# Reshaping a minibinder against a putative sugar isomerase

Let's begin with the surface the binder covers: a patch of strands and adjoining loops, where aromatic side chains lie among polar and charged ones. It belongs to our target, a putative sugar isomerase from Gammaproteobacteria involved in processing exogenous sialic acid.

The target sequence: MELLSLDHATSYRSPAAEKVCRWLAGKDLTTWADKQYPIDGDDFYVNIFHYPTAEADARIWEAHRDYIDVHLVLGGREWVRQAFLADCAAGEYHADRDYQAIDSARARSSLLLEPGYLAVFYPEDAHQTGLIVEAQSETLHKAVFKIRLETLR

The starting minibinder, 79 residues long: MKYDYEELKKAFVEFAKKNYPEEDVEQLKFQFDIFYKQSGEKPSVEEFLKNILESLKNQPKKYKAFKEFMEEYKKKLER

Predicted structure:
């Protein structure tokens, strides 16, 4: 799992973060309609959507085997929790969605996501997203990039 | 209560064409899939549709129409 700032100069970025940042250059995703956008077929794409933040007991834990997630908040704020998948009680894997269900997890890290930052989740990173930052649910505007893991090896 | 997600999604699309004619059907399908994914591995039809209904709480006309759709579909499954 990685947390990166878009606004601060960095000498090094992961291949996943660099790929997203290079594509983001000169784009304003806040004006794009909610949908899935292909960038390079099914090897690289982005989901743009709105979703209400919720309490932790109403949010799922998930992981992915074939894709790296890169999460970018376009509006609102969320707490995101991470656990290592190997330490979780994993449920069924749904190959048609690249979705690893998580029956239980204990958070290893927590991070605040807001505009100007991005988070990278690798296959070993179980994550719980869309968590309330303040006392009230708010509408989260979000871009989630999917990068096929084998394309970065 | 068992249900088929693709059958439910088709029913929702037909409902939305009639009741939300101003909305882009492909965007509605996408949002329906997002709510389904966020509802877990094997969500009950109640849990899944309730999450959508709550997202409409500030749109009274859409909220009422979706609540009626939700109740009708649940009755269909009980038959």
């Amino acid at each position: 799992m990685e947390l990166l700032s878009l606004d601060h100069a960095t000498s090094y970025r992961s291949p996943a973060a660099e790929k997203v940042c290079r594509w983001l250059a000169g784009k304003d995703l806040t004006t794009w309609a909610d949908k899935q956008y292909p960038i390079d077929g099914d090897d690289f794409y982005v989901n743009i959507f709105h979703y209400p933040t919720a309490e932790a007991d109403a949010r799922i834990w998930e992981a992915h085997r074939d894709y790296i997630d890169v999460h970018l908040v376009l509006g609102g704020r969320e707490w995101v929790r991470q656990a290592f998948l190997a330490d979780c009680a994993a449920g069924e894997y749904h190959a048609d969605r690249d979705y690893q269900a998580i029956d239980s997890a204990r958070a290893r890290s927590s991070l605040l996501l807001e505009p100007g930052y991005l988070a990278v989740f690798y296959p070993e990173d179980a994550h719980q997203t869309g968590l309330i930052v303040e006392a009230q649910s708010e509408t989260l505007h979000k871009a989630v990039f999917k990068i096929r893991l084998e394309t970065l090896r | 209560m068992k249900y088929d997600y693709e059958e439910l999604k088709k029913a929702f699309v037909e409902f939305a064409k009639k009741n939300y004619p101003e909305e882009d059907v492909e965007q509605l399908k996408f949002q329906f899939d997002i709510f389904y994914k966020q509802s877990g591995e094997k969500p009950s039809v109640e849990e899944f549709l309730k999450n959508i209904l709550e997202s409409l709480k500030n749109q009274p006309k859409k909220y009422k129409a979706f609540k009626e759709f939700m109740e009708e579909y649940k009755k269909k499954l009980e038959r």

Every structure and binding effect you'll meet here is computed, not measured in a laboratory. Each variant is built on the current lead, the best design so far, and compared with it. Substitutions are always in the binder.

## 1. Positions 38 and 43

We change glutamine 38 to leucine and proline 43 to valine. Gln38, in helix 2, rests against target Tyr51 and hydrogen-bonds to target Arg59; Pro43, in the following loop, makes no lasting contact.

With both in place, predicted binding is stronger, and this becomes the current lead. The pose shifts: Leu38 meets the target's Phe49, Tyr51 and Arg59, its backbone hydrogen-bonding to Arg59 and Ile60, while Val43 reaches target Ala58. Added hydrophobic contact probably helps, though the substitutions share the credit.

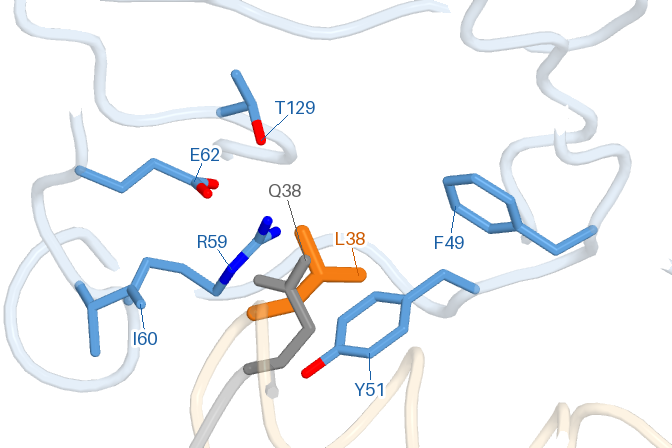
Glutamine 38 to leucine near target Phe49, Tyr51, Arg59 and Ile60, with the old side chain gray, the new orange and target residues blue. Each close-up shows one of several predicted models, with close polar atoms joined by dashes; the text goes by what most predictions agree on, which may be fewer bonds.

## 2. Positions 39 and 51

The binder is altered by serine 39 to asparagine and asparagine 51 to histidine. Ser39, in the loop, hydrogen-bonds to target Tyr51; Asn51, in helix 3, touches target Pro52.

Its predicted grip loosens. No reliable placement emerges, so we cannot see which of these larger side chains causes the trouble.

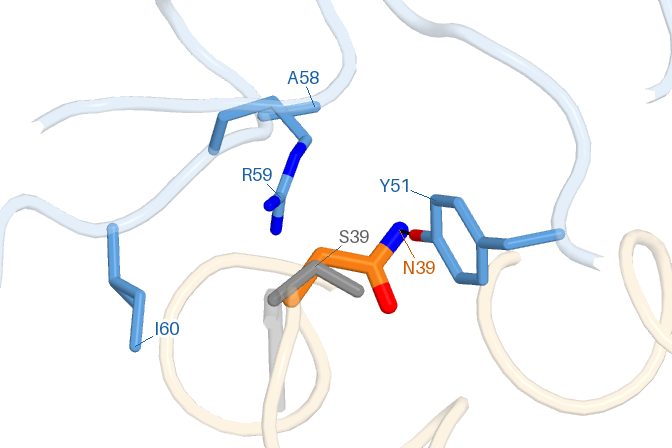
Serine 39 to asparagine, with target Tyr51, Ala58 and Arg59.

## 3. Position 39

Now take serine 39 to aspartate alone, again replacing the hydroxyl that bonds to target Tyr51.

It is a major predicted setback, leaving the binding arrangement uncertain. Despite target Arg59 nearby, an acid is unwelcome; perhaps this spot has little room for anything beyond serine.

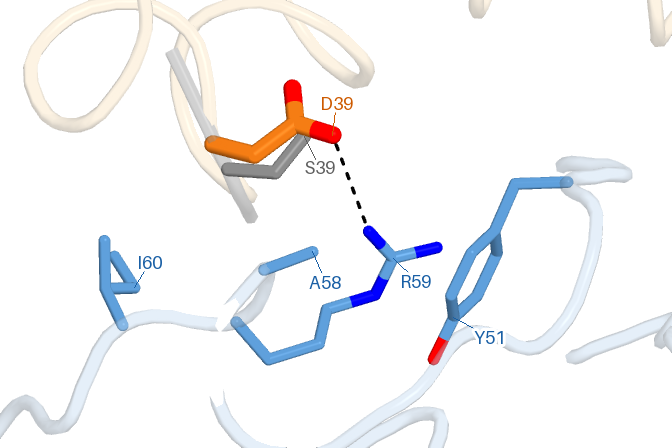
Serine 39 to aspartate, with target Tyr51, Ala58 and Arg59.

## 4. Positions 37 and 42

Next come lysine 37 to arginine and lysine 42 to phenylalanine. Lys37, in helix 2, grazes target Ile60 and Glu62; Lys42, in the loop, lies along target Ala58, Arg59 and Ile60.

Expected affinity is sharply reduced, and the binder finds no dependable position. A rigid ring may fit poorly where flexible lysine lay, although arginine could also contribute.

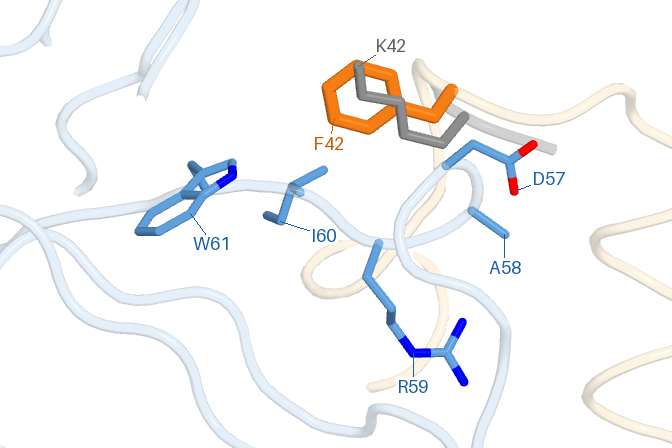
Lysine 42 to phenylalanine, with target Ala58, Arg59 and Ile60.

## 5. Position 51

Asparagine 51 to glutamine lengthens the side chain touching target Pro52.

Checked computationally, it looks like a wash, and we don't keep it. Gln51 hydrogen-bonds to target Arg59, but binder Leu38 loses its hold on that arginine, so gain and loss may cancel.

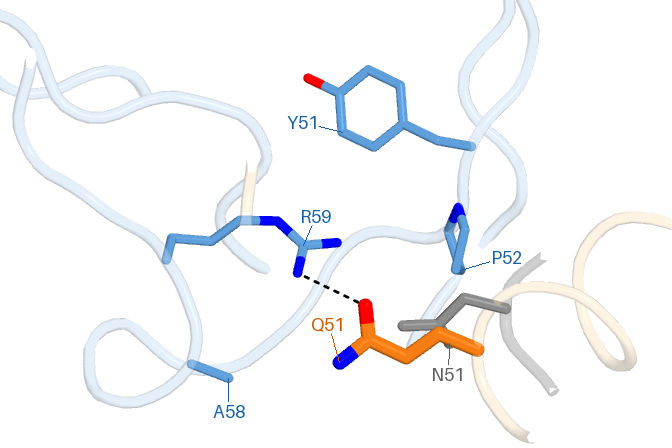
Asparagine 51 to glutamine, with target Pro52 and Arg59.

## 6. Positions 30 and 36

In helix 2, we change phenylalanine 30 to proline and tyrosine 36 to isoleucine. Phe30 nestles against the target's Asp34, Lys35, Gln36, Asn47 and Ile48; Tyr36 only brushes target Arg97.

Introducing these is predicted to lower binding, with no trustworthy complex to inspect. Proline removes a broad ring and lacks the backbone hydrogen a helix needs, making it the likelier cause.

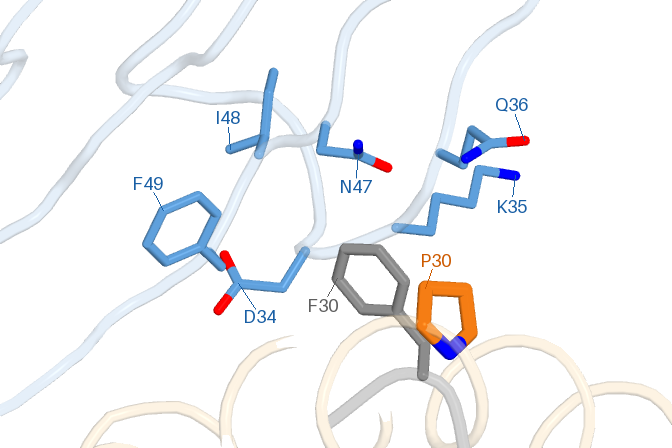
Phenylalanine 30 to proline, with target Asp34, Lys35, Gln36 and Asn47.

## 7. Positions 31 and 34

Along the same helix come glutamine 31 to histidine and isoleucine 34 to alanine. Gln31 hydrogen-bonds to target Asp34, and Ile34 sits against target Asn47 and Phe49.

With these in place, modelled binding is weaker. His31 touches that aspartate without bonding, and Ala34 scarcely reaches target Phe49. Lost hydrophobic cover is plausible, but binder Leu38 and Ser39 also shed contacts.

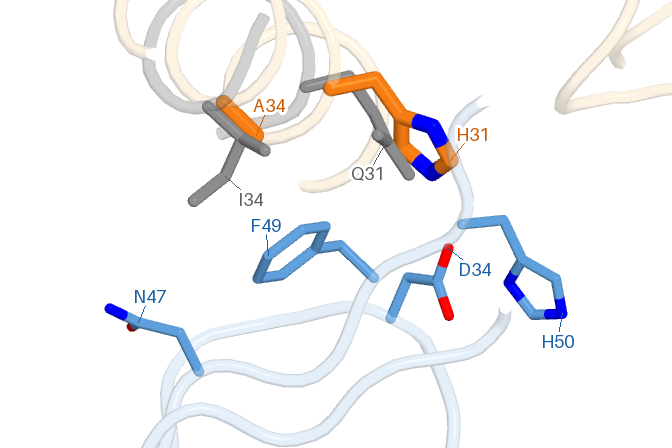
Glutamine 31 to histidine and isoleucine 34 to alanine, with target Asp34, Asn47 and Phe49.

## 8. Positions 30 and 42

Here we combine phenylalanine 30 to methionine with lysine 42 to glutamine, altering the contacts around target Gln36 and along the target's Ala58 to Ile60 loop.

The predicted grip loosens greatly, and the placement becomes unreliable. Losing the ring, the positive charge or both could be responsible.

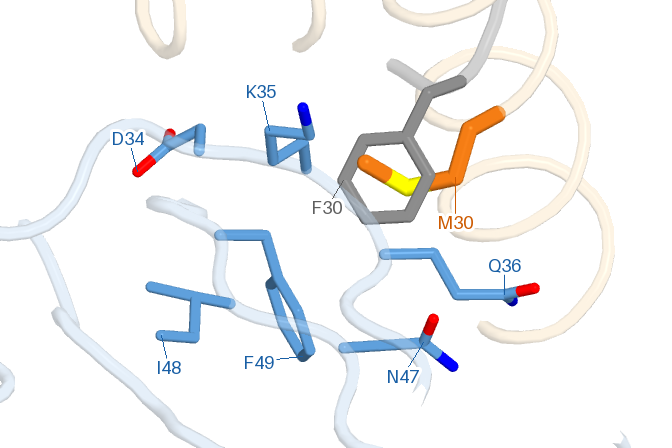
Phenylalanine 30 to methionine, with target Lys35, Gln36 and Asn47.

## 9. Positions 30 and 36

Consider phenylalanine 30 to isoleucine with tyrosine 36 to glutamate. These replace the ring beside target Gln36 and the one skimming target Arg97.

The pair is predicted to be neutral and isn't kept. Ile30 retains only target Gln36, but Glu36 forms a salt bridge with target Arg97, and binder Gln27 gains contacts with target Lys35 and Gln36. These may compensate for the missing phenylalanine.

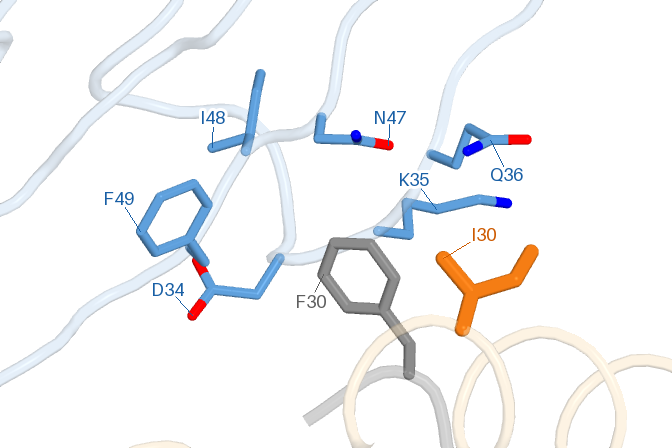
Phenylalanine 30 to isoleucine, with target Lys35, Gln36 and Asn47.

## 10. Positions 27 and 30

We pair glutamine 27 to arginine with phenylalanine 30 to valine. Gln27, in helix 2, hydrogen-bonds to the backbone of target Asp34, which Phe30 also touches.

Computed affinity is much reduced, with no settled arrangement. Valine may cover too little surface, though the arginine's effect is inseparable here.

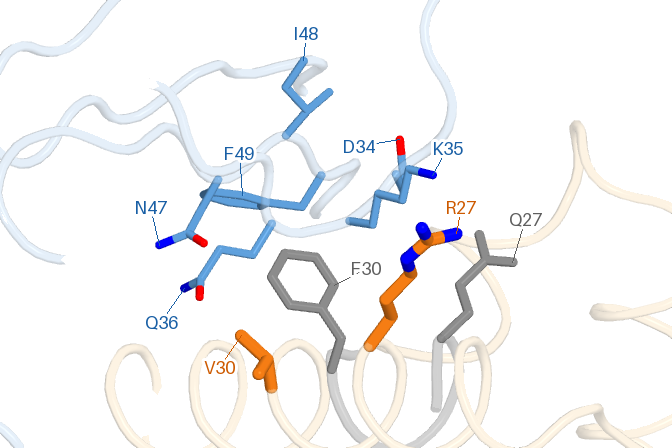
Glutamine 27 to arginine and phenylalanine 30 to valine, with target Asp34, Lys35 and Gln36.

## 11. Positions 38 and 57

Next are leucine 38 to methionine and lysine 57 to asparagine. Leu38 contacts target Phe49, Tyr51 and Arg59; Lys57, in helix 3, grazes target Thr139.

The prediction shows little difference, so the current lead stays. Met38 preserves leucine's contacts, suggesting that a similarly sized hydrophobic chain can serve. Asn57 makes no lasting contact, and binder Gln31 and Ser39 lose hydrogen bonds at little apparent cost.

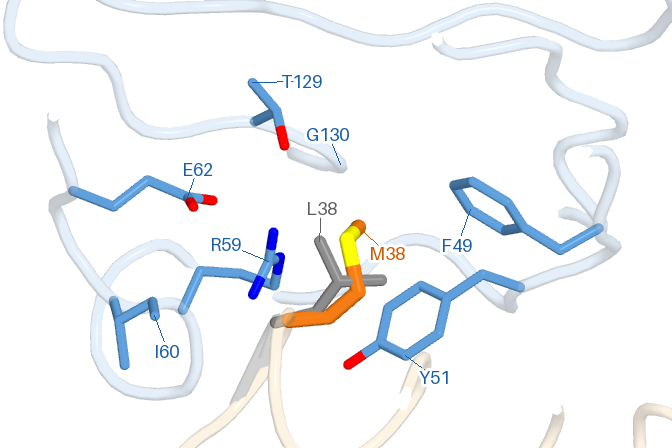
Leucine 38 to methionine, with target Phe49, Tyr51 and Arg59.

## 12. Position 34

Isoleucine 34 to arginine replaces the side chain against target Asn47 and Phe49.

Introducing it is expected to lower binding. Arg34 still touches that phenylalanine but loses the asparagine, and binder Phe30 parts from target Ile48. A compact hydrophobic group seems better suited to this aromatic surface than a long, charged one.

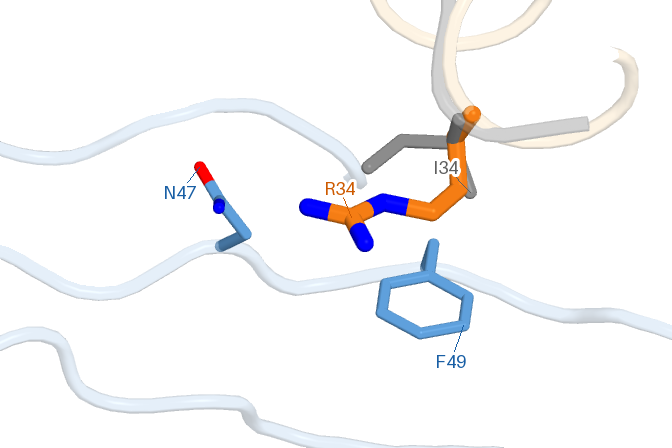
Isoleucine 34 to arginine, with target Asn47 and Phe49.

## 13. Positions 30 and 42

Now we take phenylalanine 30 to leucine and lysine 42 to tyrosine, revisiting the contacts around target Gln36 and target Ala58 to Ile60.

With both in place, predicted binding is far weaker, and no convincing complex forms. This pairing alone cannot tell us which substitution matters.

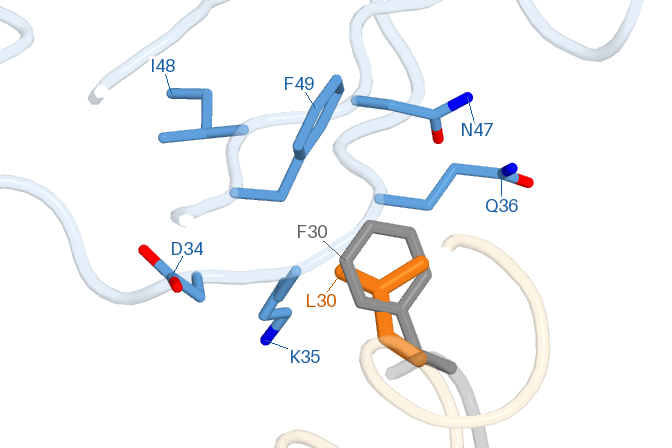
Phenylalanine 30 to leucine, with target Lys35, Gln36 and Asn47.

## 14. Positions 27 and 30

The binder is altered by glutamine 27 to asparagine and phenylalanine 30 to glycine, both at residues contacting target Asp34.

Its modelled grip loosens drastically, leaving its position uncertain. Glycine offers no side chain, and the shorter asparagine may miss the target backbone; either could hurt.

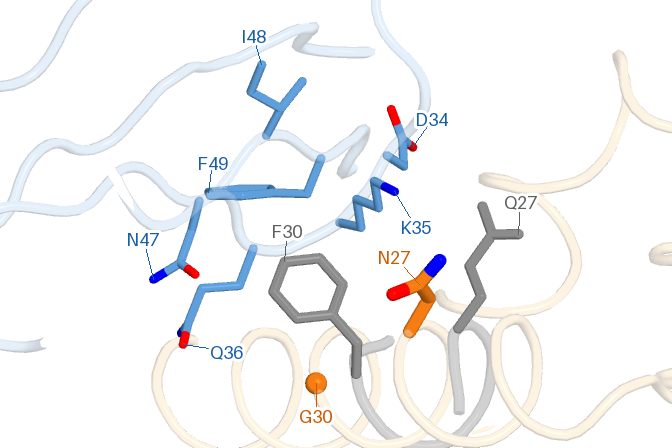
Glutamine 27 to asparagine and phenylalanine 30 to glycine, with target Asp34, Lys35 and Gln36.

## 15. Position 42

Here is lysine 42 to tyrosine by itself, where the lysine runs along target Ala58, Arg59 and Ile60.

It is a severe predicted setback, without a reliable placement. Tyrosine alone could therefore explain variant 13. Since variants carrying phenylalanine or glutamine here also suffer, lysine's charge and flexible reach may matter more than bulk alone.

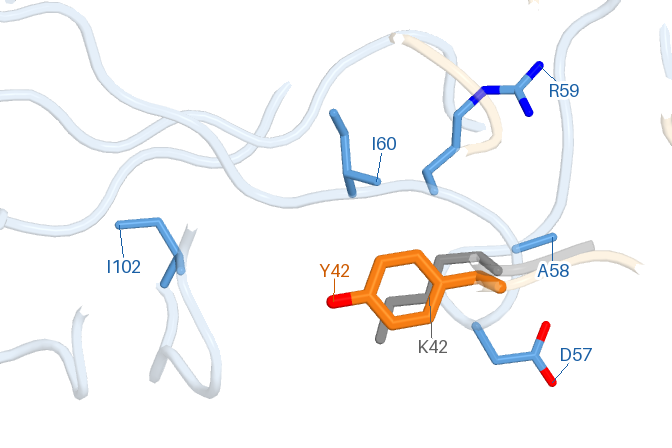
Lysine 42 to tyrosine, with target Asp57, Ala58, Arg59 and Ile60.

## 16. Positions 39 and 43

In the same loop, we change serine 39 to tryptophan and valine 43 to glutamate. Ser39 bonds to target Tyr51, and Val43 touches target Ala58.

Predicted affinity is reduced, and the arrangement is unresolved. Crowding at 39 would fit the earlier variants, but swapping a hydrophobic contact for a charge at 43 may also cost something.

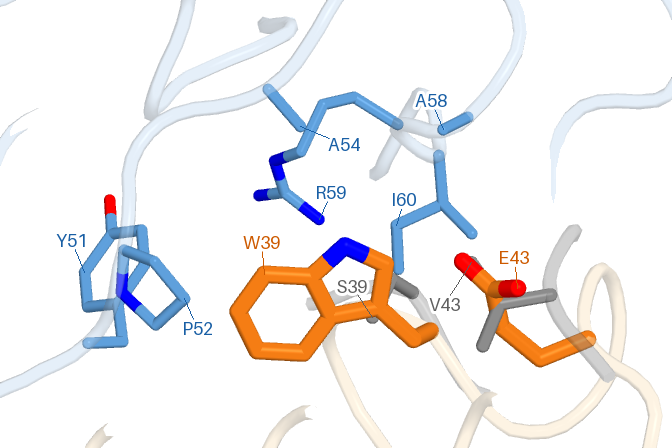
Serine 39 to tryptophan and valine 43 to glutamate, with target Tyr51, Ala58 and Arg59.

## 17. Position 35

Phenylalanine 35 to glycine removes a helix 2 ring that rests against target Tyr51 and Pro52.

Checked computationally, it looks like a large upgrade, and it becomes the current lead. Gly35 hardly contacts that tyrosine. However, binder Gln31 trades target Asp34 for the backbone of target His50, and binder Ser39 gains hydrogen bonds to target Arg59 and the backbone of Ala58. Although some other contacts lapse, the ring may have been keeping the helix from seating well.

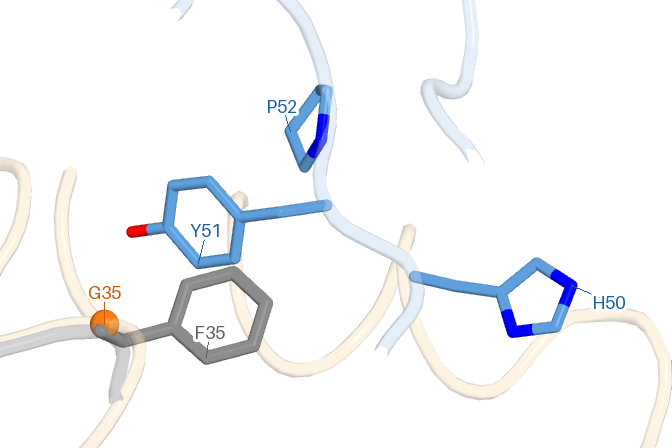
Phenylalanine 35 to glycine, with target His50, Tyr51 and Pro52.

## 18. Positions 38 and 54

We combine leucine 38 to valine with glutamate 54 to lysine. Leu38 now touches target Tyr51 and shares a backbone hydrogen bond with target Ile60. Glu54, in helix 3, touches target Pro52 and hydrogen-bonds to target Thr139.

Introducing these is predicted to lower binding. Val38 keeps leucine's contacts and adds target Arg59, but Lys54 loses the threonine bond, and binder Ser39 loses its bond to target Ala58. Those losses may explain the decline.

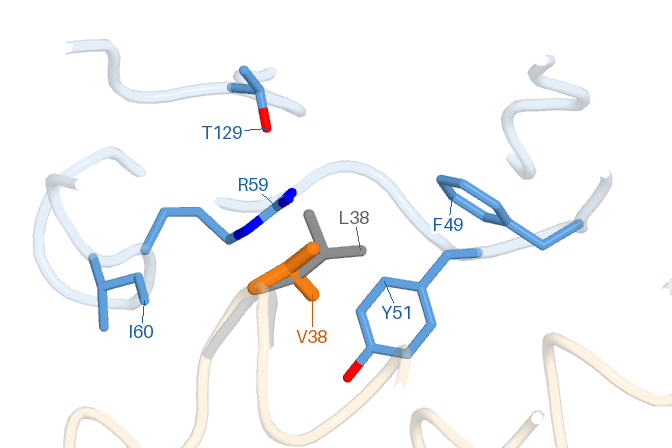
Leucine 38 to valine, with target Tyr51, Arg59 and Ile60.

## 19. Positions 20 and 37

Now come tyrosine 20 to alanine and lysine 37 to glutamate. Tyr20, in a loop, has no lasting target contact; Lys37 brushes target Ile60 and Glu62.

With both in place, predicted binding is stronger, and this becomes the current lead. Ala20 stays off the interface, while Glu37 adds a faint contact with target Arg97. Charge attraction could help, but these sparse contacts don't really explain the gain, and neither substitution is isolated.

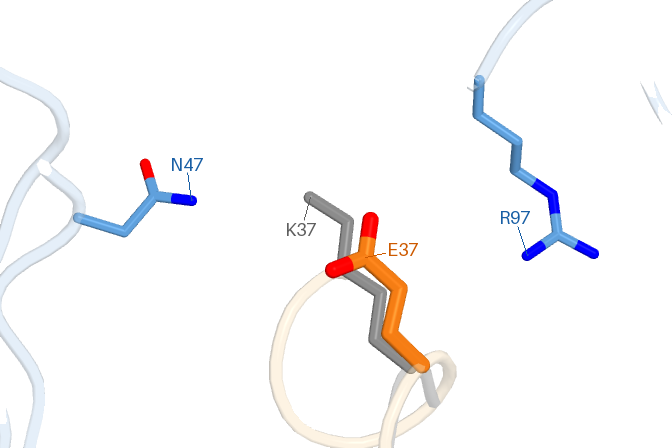
Lysine 37 to glutamate, with target Asn47 and Arg97.

## What this target wants

Variant 19 is the best design overall, carrying Ala20, Gly35, Glu37, Leu38 and Val43. It is predicted to bind far better than the start, with a confidently modelled interface.

Its sequence: MKYDYEELKKAFVEFAKKNAPEEDVEQLKFQFDIGYELSGEKVSVEEFLKNILESLKNQPKKYKAFKEFMEEYKKKLER

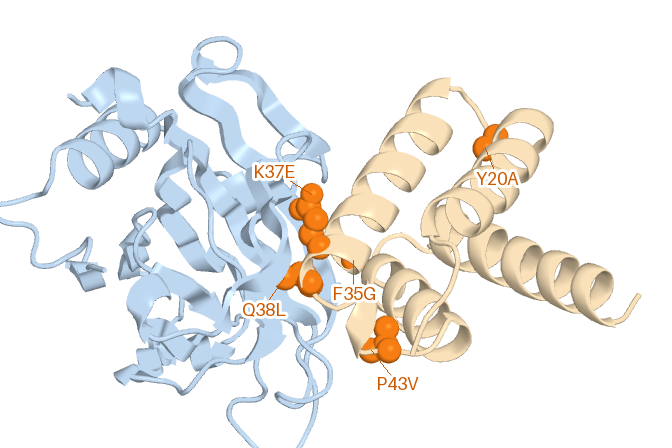
The final complex, with the target pale blue, the binder pale orange and side chains differing from the start as orange spheres.

The predictions favor a hydrophobic face on helix 2: phenylalanine at 30 around target Gln36 and Asn47, isoleucine at 34 against target Phe49, and leucine or methionine at 38 against target Tyr51. They favor glycine over phenylalanine at 35, with binder Gln31 bonding to the backbone of target His50.

In the binder's loop, they favor a small serine at 39 bonding to target Tyr51, and lysine at 42 and valine at 43 beside target Ala58. Polar residues in and just after helix 3 complete the interface around target His50, Tyr51, Pro52 and Thr139.

They argue against arginine at 34, larger or acidic residues at 39, and replacing Lys42, especially with a ring. Phe30 looks worth keeping too, although it is never changed alone, and one variant holds level without it while gaining a salt bridge to target Arg97.